# Substitutions in a minibinder against a MaoC-like protein

The starting design is a 90-residue minibinder that lies along an exposed strand and the neighbouring helices of its target, a MaoC-like domain-containing protein from Bacillaceae. All structures and binding outcomes here are computed, not measured.

Target sequence: MNMITFQITERDVEQYAVISGDYNPIHLDMEAAKQQGFTNKIAHGMLTVSKVLSVLSNESLIPQVLLSQYEFTFISPVYVGDLVTLTIKQAENKIRVEGKCGEKRVIKGCLIVVRGNP

Starting design: MKLKELIKKALEIAKEKNYYLSVFVPKKDGYRGYAPRATKDENGNIVYDDEEEYLDEVEADLKDENVHIIAYKDGDYQAFRRDELEELLQ

Here is the predicted structure of the unmutated complex.
């Protein structure tokens, strides 16, 4: 079982808005986020997924694993500034991940790995 | 429609950077992702096993909307917008 931590920064969210075109104000404007019931600005869901994938692809964490199919489910919001801790469990052809901010679950994923026959 | 060509262009960029590529579609409360089958050669380079089958499946099964294309490796990632890819294909 492996644990990895990454942070969602304000710069991450600002850059992701530009590269994705998703300028929903709940990610960028504190007052807009509060009007929607959040205590702070929240990360884009795909930003969080992108960070998870980027750290999972590290060979020291998931050595020689080739990823082909994924499913990610958001459980609670990830706030700008949050530190996300992933717990990773590997099986023969599956990787299960769970992300937490403190004790709060924020994301879970199931990834199916396929080895090619070159 | 050009979804296949957009993803093919993104895949070319990912190969040049030696990154994995994934395409995501929305689902309730999350995303479902699809990636071409990939292996590593003896030099550690990512080689895609059947990318034409993958591209045909994407074209057949995924609607041209709300598709997110991400390349990633080793703590880094890159997203691709449709208009960026279309400009590169002109």
């Amino acid at each position: 079982m492996n644990m990895i931590t990454f942070q969602i920064t304000e710069r991450d969210v600002e850059q992701y808005a530009v590269i994705s075109g998703d300028y929903n104000p709940i990610h960028l404007d504190m007052e807009a986020a509060k009007q929607q019931g959040f205590t702070n600005k929240i990360a884009h869901g795909m930003l969080t997924v992108s960070k998870v994938l980027s750290v999972l692809s590290n060979e020291s964490l998931i050595p020689q694993v080739l990823l082909s199919q994924y499913e990610f489910t958001f459980i609670s919001p990830v706030y700008v500034g949050d530190l996300v801790t992933l717990t990773i469990k590997q099986a023969e052809n599956k990787i299960r991940v769970e992300g937490k901010c403190g004790e709060k679950r924020v994301i879970k994923g199931c990834l199916i790995v396929v080895r090619g026959n070159p | 429609m050009k979804l296949k060509e957009l993803i093919k262009k993104a895949l070319e960029i990912a190969k040049e950077k030696n990154y994995y590529l994934s395409v995501f579609v929305p689902k309730k409360d999350g995303y479902r992702g699809y990636a071409p089958r990939a292996t590593k050669d003896e030099n550690g380079n990512i080689v895609y096993d059947d990318e034409e089958e993958y591209l045909d499946e994407v074209e057949a099964d995924l609607k041209d909307e709300n598709v997110h294309i991400i390349a990633y490796k080793d703590g880094d990632y890159q997203a691709f917008r449709r208009d960026e890819l279309e400009e590169l294909l002109q």

The binder pairs backbone to backbone with the target strand: its Asp29, Tyr31, Gly33 and Ala35 hydrogen-bond to target Phe74, Phe72, Tyr70 and Ser68, respectively. Alongside, binder Phe24 sits among target Met46, Val49, Leu53, Tyr70 and Phe72, while binder Tyr72, Tyr77 and Arg81 reach the helices. Each mutant is made from, and compared with, the working design, meaning the best one so far.

## Tyr31Trp and Tyr77Lys

What happens when two interface tyrosines become tryptophan and lysine?

Predicted affinity falls sharply, and no reliable bound structure emerges. Binder Tyr31 rests on target Met46 and Phe74, and binder Tyr77 covers a helical patch including Ile19 and Leu47. Lysine may cover that greasy surface poorly, though either substitution could be responsible.

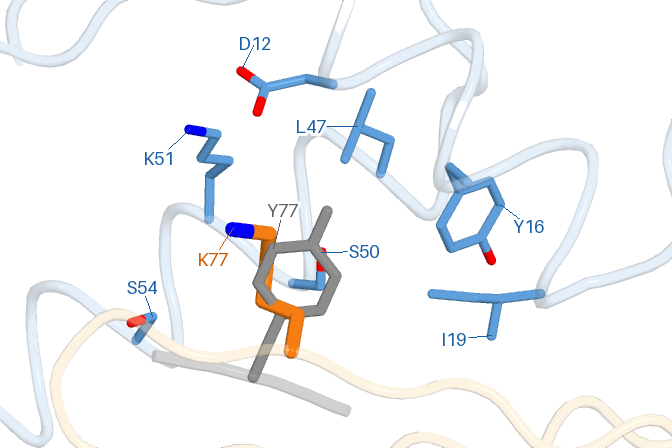
Tyr77Lys near target Tyr16, Ile19, Leu47 and Lys51, with the old side chain gray, the new one orange and target residues blue. These views use one predicted model apiece and draw its polar contacts as dashes; a bond that most other predictions lack is treated as absent in the text.

## Phe24Trp, Lys27Asn and Ile70Tyr

How does the binder fare with two bulkier side chains and a shorter one at 27?

It is predicted to bind much more weakly and cannot be placed with confidence. Binder Phe24 and Ile70 both touch target Met46, so enlarging them together may crowd it. Asparagine may also fall short of target Thr73, which the lysine hydrogen-bonds.

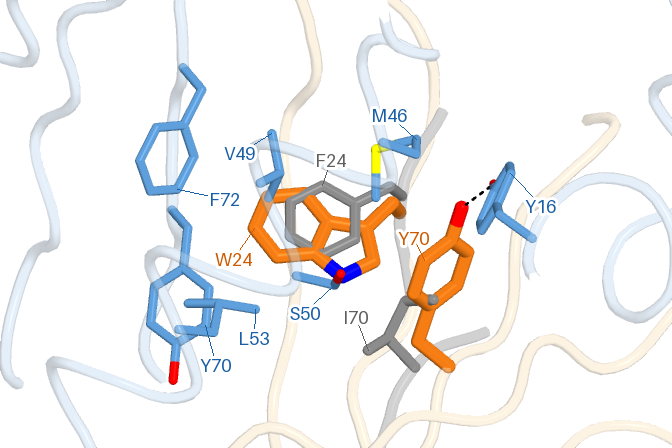
Phe24Trp and Ile70Tyr beside target Met46, Val49, Leu53 and Phe72.

## Tyr31Lys and Asp74Ser

What do a lysine in the pairing strand and a serine in a loop do?

The predicted effect is negative. Binder Lys31 keeps the tyrosine's partners, and Ser74 adds contact with target Asn58. Elsewhere, binder Lys27 loses its hydrogen bond to target Thr73, and binder Ala79 leaves target Ile19. A flexible lysine may replace a flat ring poorly, even among the same neighbours.

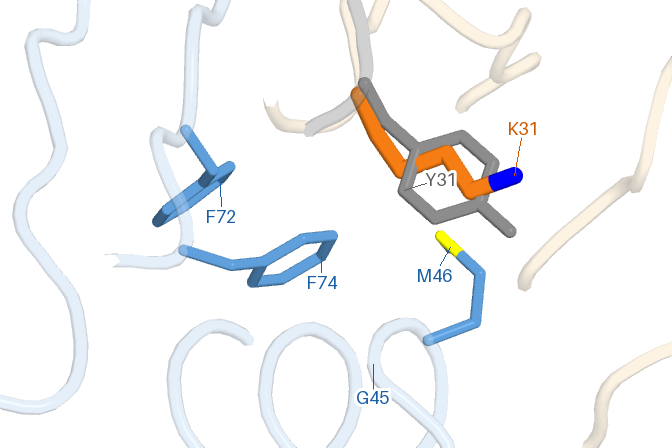
Tyr31Lys beside target Met46, Phe72 and Phe74.

## Ala35Asn, Tyr72Leu and Arg81Phe

What follows from changing three separate contact points?

Predicted affinity drops steeply, leaving no dependable model of the complex. Binder Ala35 lies against target Tyr70, where asparagine needs more room. Leucine offers less surface than tyrosine to target Leu53, Ser54 and Ser57, and a phenylalanine side chain cannot replace arginine's hydrogen bond to the target Val18 backbone. Any of these could contribute.

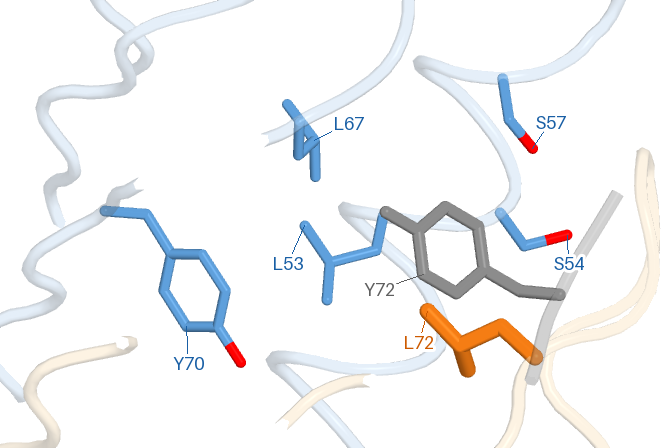
Tyr72Leu near target Leu53, Ser54, Ser57 and Tyr70.

## Arg32Asp, Lys40Leu and Asp49Asn

What if one charge is reversed and two are removed?

The predicted effect is strongly negative, and the binder's placement becomes uncertain. Binder Arg32 and Lys40 form salt bridges with target Glu71 and Glu59, whereas binder Asp49 has no regular partner. Neither replacement can make those bridges, and Asp32 may repel the glutamate.

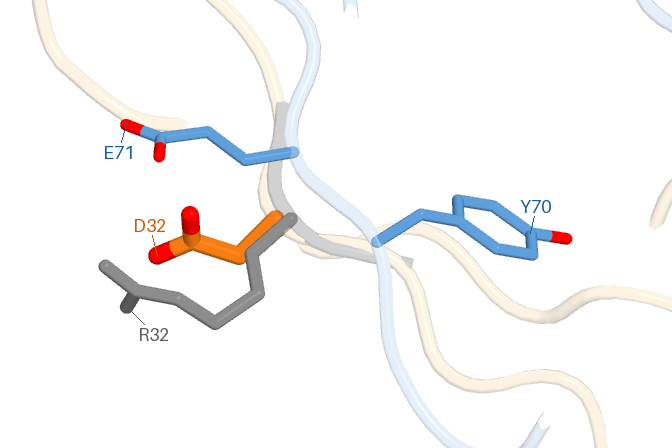
Arg32Asp beside target Tyr70 and Glu71.

## Lys27Glu and Tyr72Glu

How does the target receive two new glutamates?

This mutant is predicted to bind far more weakly, with no trustworthy bound arrangement. Binder Lys27 lies against target Glu71, so reversing its charge may cause repulsion. At binder position 72, a carboxylate replaces a ring on target Leu53, where shedding its water would probably be costly.

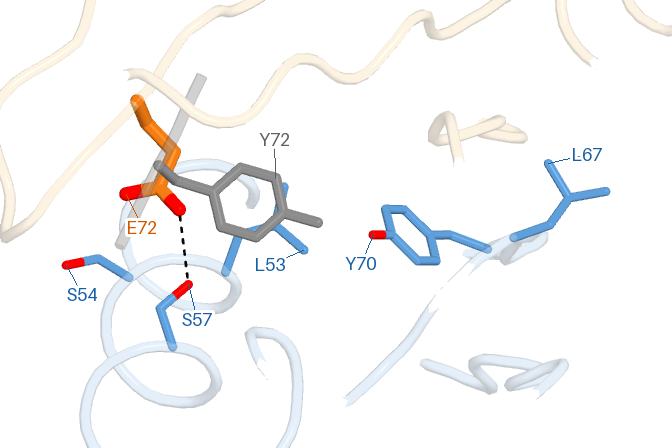
Tyr72Glu near target Leu53, Ser54, Ser57 and Tyr70.

## Lys27Arg, Arg37Glu and Arg81Lys

What comes of exchanging lysine and arginine while reversing a loop charge?

Predicted affinity falls. Binder Arg27 lacks the hydrogen bond to target Thr73, and binder Lys81 stays on target Ile19 and Ser20 but misses the Val18 backbone. Binder position 37 remains peripheral, while Ala35 loses its backbone bond to target Ser68. Side-chain geometry may matter here beyond charge alone.

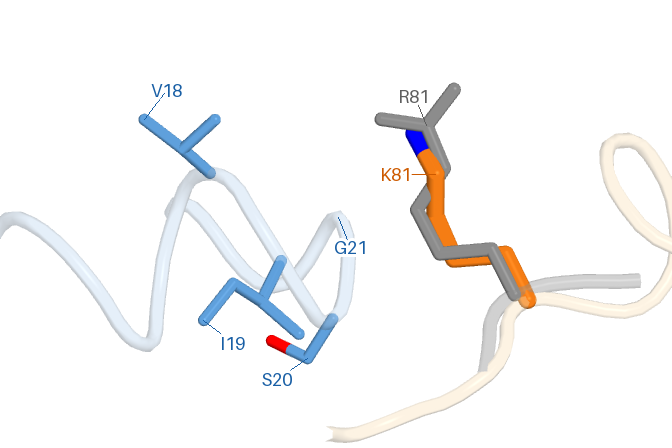
Arg81Lys beside target Val18, Ile19 and Ser20.

## Phe24Ile, Ala38Phe and Gly75Thr

What if one ring is removed, another added and a loop glycine replaced?

The mutant is predicted to bind more weakly. Binder Ile24 reaches only Met46 in the target's hydrophobic patch, and binder Thr75 loses glycine's backbone bond to target Ser54. New contacts, including binder Phe38 on target Leu66 and binder Tyr31 on target Val49, apparently do not compensate.

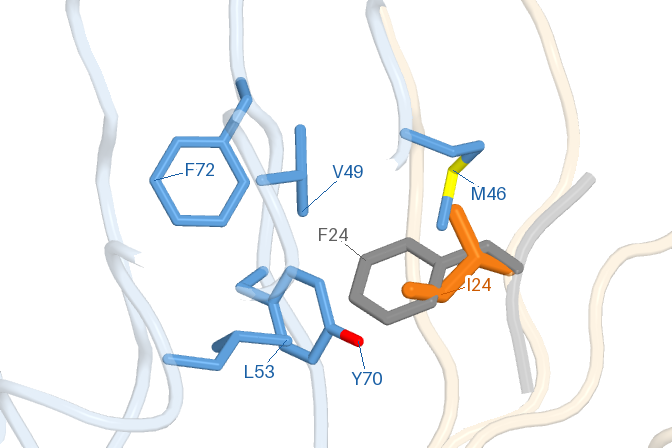
Phe24Ile with target Met46, Val49, Leu53, Tyr70 and Phe72.

## Ser22Gly, Asp49Leu and Asp74Lys

What results from trimming a serine and replacing two loop aspartates?

Predicted affinity rises greatly, and all three substitutions enter the working design. Binder Leu49 meets target Leu66, giving an idle position a hydrophobic partner. Binder Lys74 trades a backbone bond to target Ser57 for contact with Asn58, as its neighbours rearrange their backbone bonds to target Ser54. Binder Gly22 gives up a hydrogen bond to target Tyr70, perhaps leaving that ring more room. Their individual shares cannot be separated.

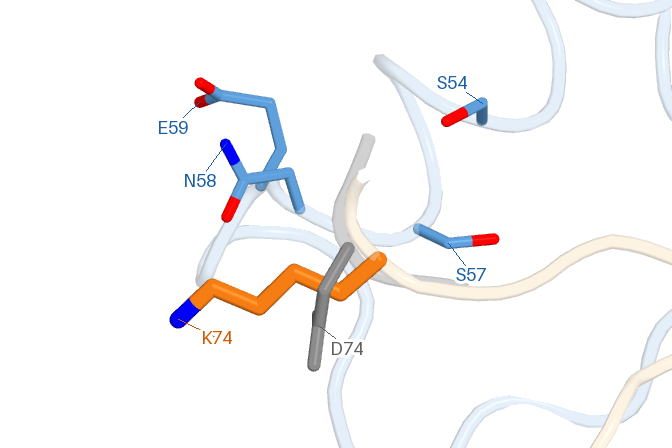
Asp74Lys near target Ser54, Ser57, Asn58 and Glu59.

## Asp29Asn and Pro36Ala

How do substitutions at both ends of the pairing strand play out?

The mutant is predicted to bind more tightly and becomes the working design. Binder Asn29 keeps the backbone bond to target Phe74, Ala36 loses proline's glancing contact with target Leu67, and binder Thr39 eases off target Leu66. These contacts do not explain the gain.

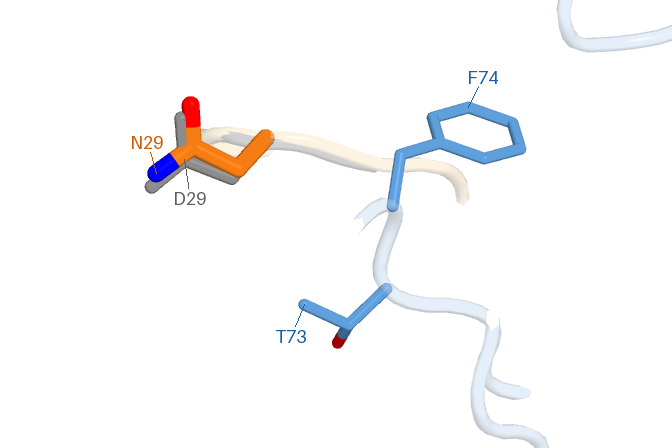
Asp29Asn beside target Thr73 and Phe74.

## Glu57Gln and Ile70Leu

What do two size-preserving substitutions bring?

Predicted affinity is essentially unchanged, so neither is kept. Binder position 57 loses a faint contact with target Gln69, while binder Leu70 retains target Met46 and adds Ser50. Either aliphatic side chain seems to suit this spot.

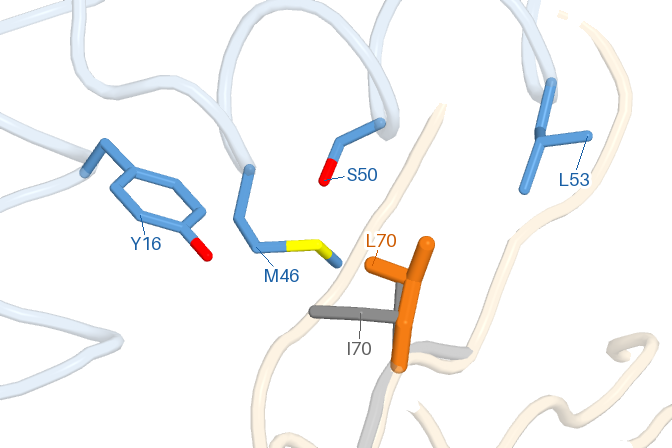
Ile70Leu near target Met46, Ser50 and Leu53.

## Leu21Ala, Tyr34Ile and Ala35Tyr

What if positions 21 and 34 shrink while 35 grows?

The predicted effect is heavily negative. Binder position 21 has little contact to lose, but Ile34 gives up tyrosine's hold on target Gln69. Binder Tyr35 reaches additional target residues, including Leu53 and Leu111, yet binder Tyr72 loses the packing and hydrogen bond it has with target Tyr70 in the working design. The added ring may disturb that pair.

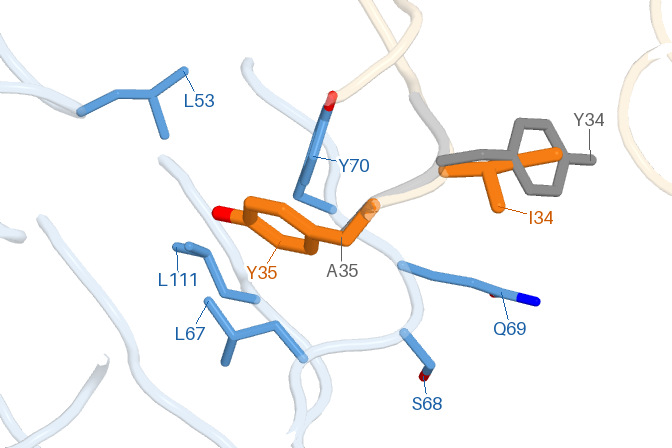
Ala35Tyr and Tyr34Ile among target Leu53, Gln69, Tyr70 and Leu111.

## Asn29Asp and Ala35Glu

What happens with an acid at each end of the pairing strand?

Predicted affinity falls a long way. Both positions keep their backbone bonds, but binder Glu35 now hydrogen-bonds to target Tyr70, which parts from binder Tyr72. Glutamate may compete for the target tyrosine while bringing charge into a cramped, largely nonpolar site.

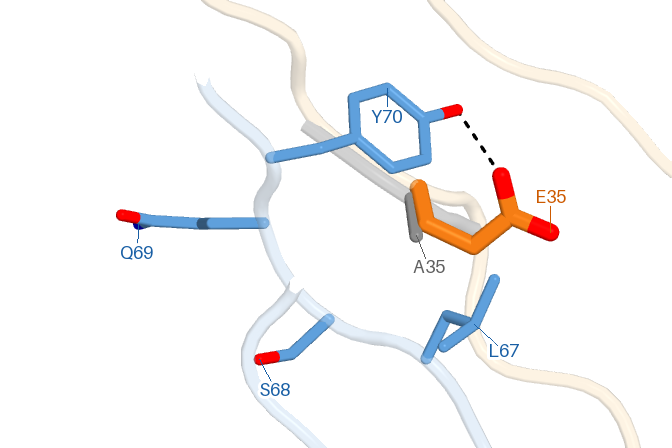
Ala35Glu beside target Leu67, Ser68 and Tyr70.

## Ala35Tyr and Asp76Phe

How does the working design respond to two added aromatic rings?

It is predicted to bind much more weakly. Binder position 76 only grazes target Ser54 either way. Binder Tyr35 adds contact with target Leu66, but binder Tyr72 again separates from target Tyr70, and binder Phe24 from target Phe72. Crowding at 35 is a plausible common cause.

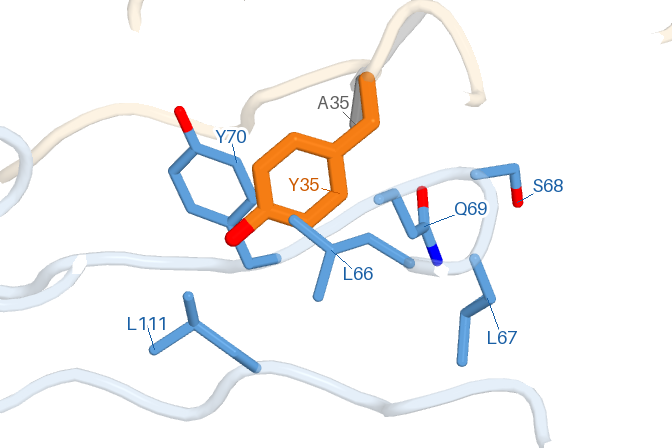
Ala35Tyr near target Leu66, Leu67, Ser68 and Tyr70.

## Gly22Ile, Ala35Asn and Glu52Val

What about enlarging two small residues and putting valine in a helix?

The predicted effect is large and negative. Binder Ile22 and Asn35 both rest on target Tyr70, the asparagine also bonds to the target Leu67 backbone, and binder position 52 stays uninvolved. Binder Arg32 gains a salt bridge to target Glu71, but binder Lys27 loses target Glu71 and Thr73, and binder Leu49 loses target Leu66. Extra bulk may shift the whole binder.

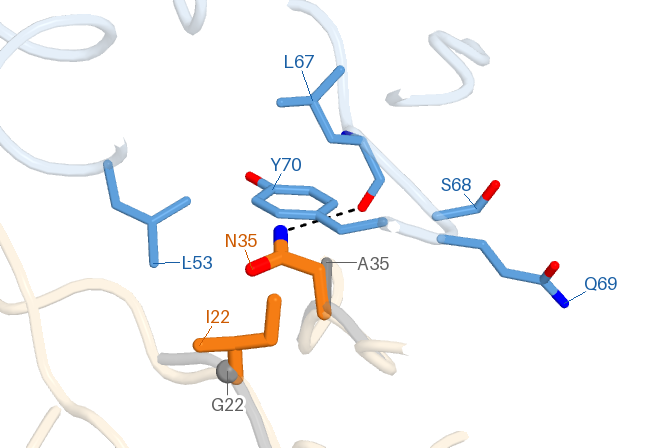
Ala35Asn and Gly22Ile near target Leu53, Leu67 and Tyr70.

## Phe24Ile and Asp76His

How does isoleucine at 24 fare alongside histidine at 76?

Predicted affinity falls. Binder Ile24 keeps target Met46 and Tyr70 but misses Val49, Leu53 and Phe72, and binder Tyr72 releases target Tyr70. Binder His76 adds a backbone bond to target Ser54. As before, isoleucine seems too small for the hydrophobic patch.

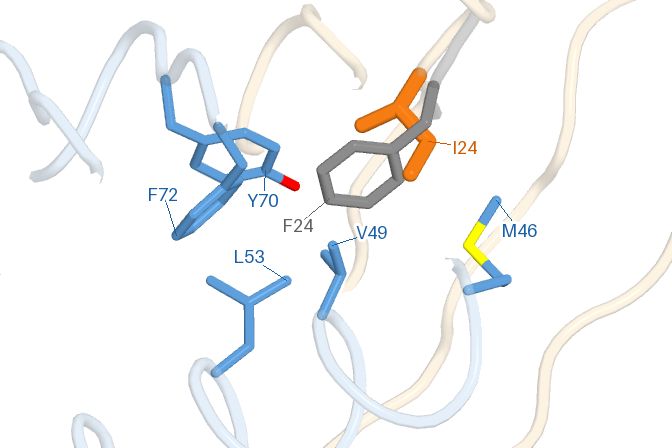
Phe24Ile amid target Met46, Val49, Leu53, Tyr70 and Phe72.

## Phe24Trp, Thr39Leu and Tyr77Gln

What do a larger ring, a leucine and a glutamine do together?

This mutant is predicted to bind far more weakly. Binder Trp24 loses target Phe72 and hydrogen-bonds to target Tyr70, whose bond to binder Tyr72 disappears. Binder Gln77 bonds to target Ser50 but abandons tyrosine's broad cover of Ile19, Leu47 and Lys51. Closer contact between binder Leu39 and target Leu66 apparently cannot offset these changes.

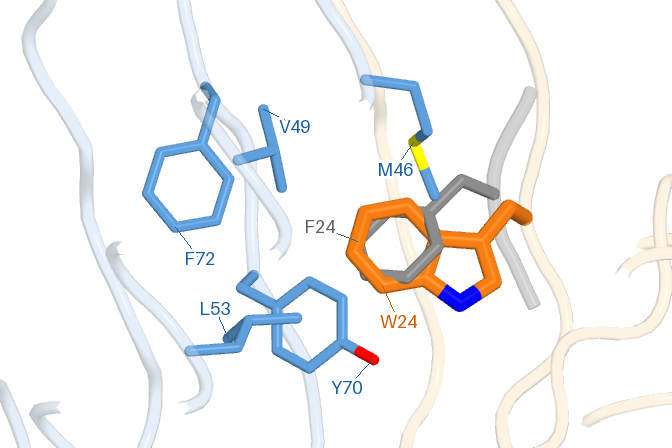
Phe24Trp with target Met46, Leu53, Tyr70 and Phe72.

## Asn29Ser, Tyr34Trp and Arg81Leu

What if two loop residues shorten while a strand tyrosine grows?

The predicted effect is negative. Binder Ser29 preserves the backbone bond to target Phe74, but binder Trp34 only brushes target Gln69, where tyrosine sits snugly. Binder Leu81 still touches target Ser20 without bonding to the Val18 backbone. Either loss may matter, and the latter echoes Arg81Lys.

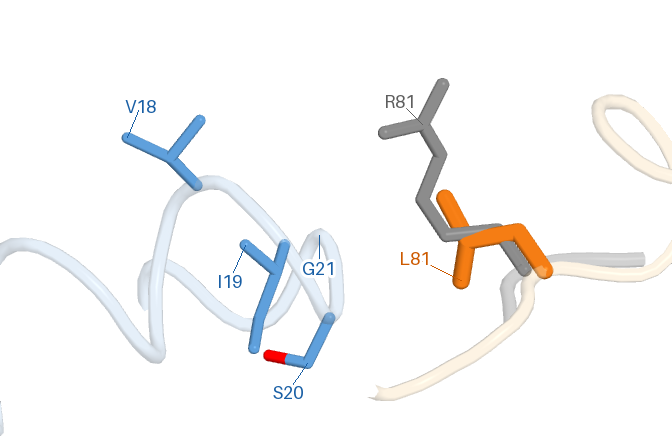
Arg81Leu beside target Val18, Ile19 and Ser20.

## Asn29Asp, Arg37Gln and Val47Thr

What happens when aspartate returns to 29 with two peripheral substitutions?

Predicted affinity holds about level, and the working design stays as it is. Binder Asp29 keeps its backbone bond to target Phe74, while binder position 37 still only skims the target and 47 makes no lasting contact. This suggests that Ala35Glu drives the earlier predicted loss in its pairing with Asn29Asp.

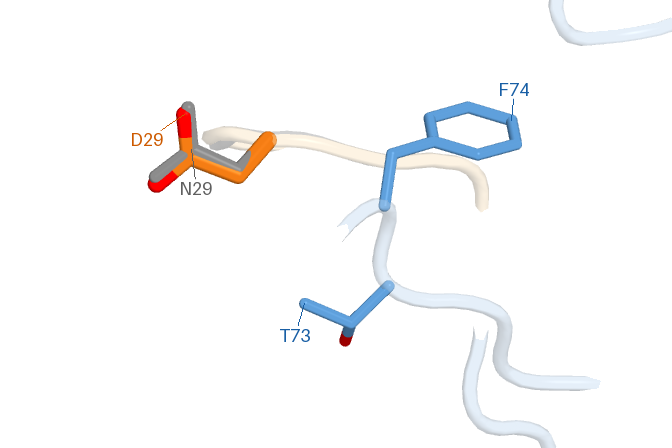
Asn29Asp beside target Thr73 and Phe74.

## The final design

The best design overall carries Ser22Gly, Asp29Asn, Pro36Ala, Asp49Leu and Asp74Lys. It is predicted to bind much more tightly than the starting design, through a confidently modelled interface.

Final sequence: MKLKELIKKALEIAKEKNYYLGVFVPKKNGYRGYAARATKDENGNIVYLDEEEYLDEVEADLKDENVHIIAYKKGDYQAFRRDELEELLQ

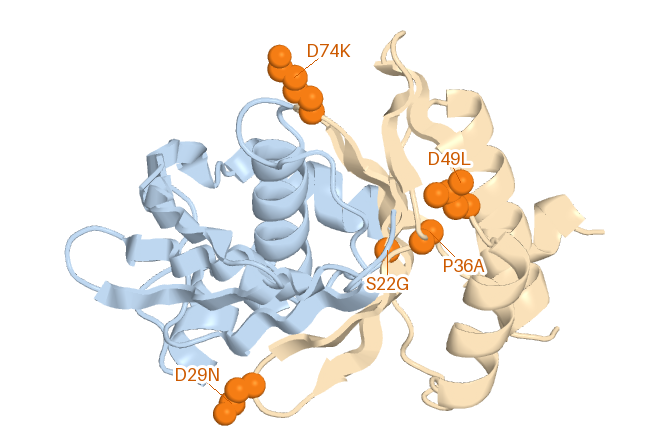
The whole final complex, with the target pale blue, the binder pale orange and side chains that differ from the start as orange spheres.

## What this target wants from a binder

The predictions favor a binder strand paired with target Ser68 through Phe74, supported by well-fitted aromatic side chains. Binder Phe24 fills the patch around target Met46 and Leu53, Tyr31 covers target Met46 and Phe74, Tyr72 hydrogen-bonds to target Tyr70, and binder Tyr77 spans target Ile19 and Leu47. Beside target Tyr70, they favor small binder residues: glycine at 22 and especially alanine at 35.

Around the edge, the favored design uses Lys27 and Arg81 to hydrogen-bond to target Thr73 and the Val18 backbone. It also sets binder Tyr34 on target Gln69, binder Leu49 on target Leu66 and binder Lys74 on target Asn58. Binder position 29 appears to accept asparagine or aspartate, and 70 isoleucine or leucine.

Because the substitutions come in groups, these preferences are inferences. The predictions argue against enlarging binder Ala35, resizing Phe24, replacing the interface tyrosines or putting acids near target Glu71. They also disfavor new contacts gained at the expense of the pairing between binder Tyr72 and target Tyr70.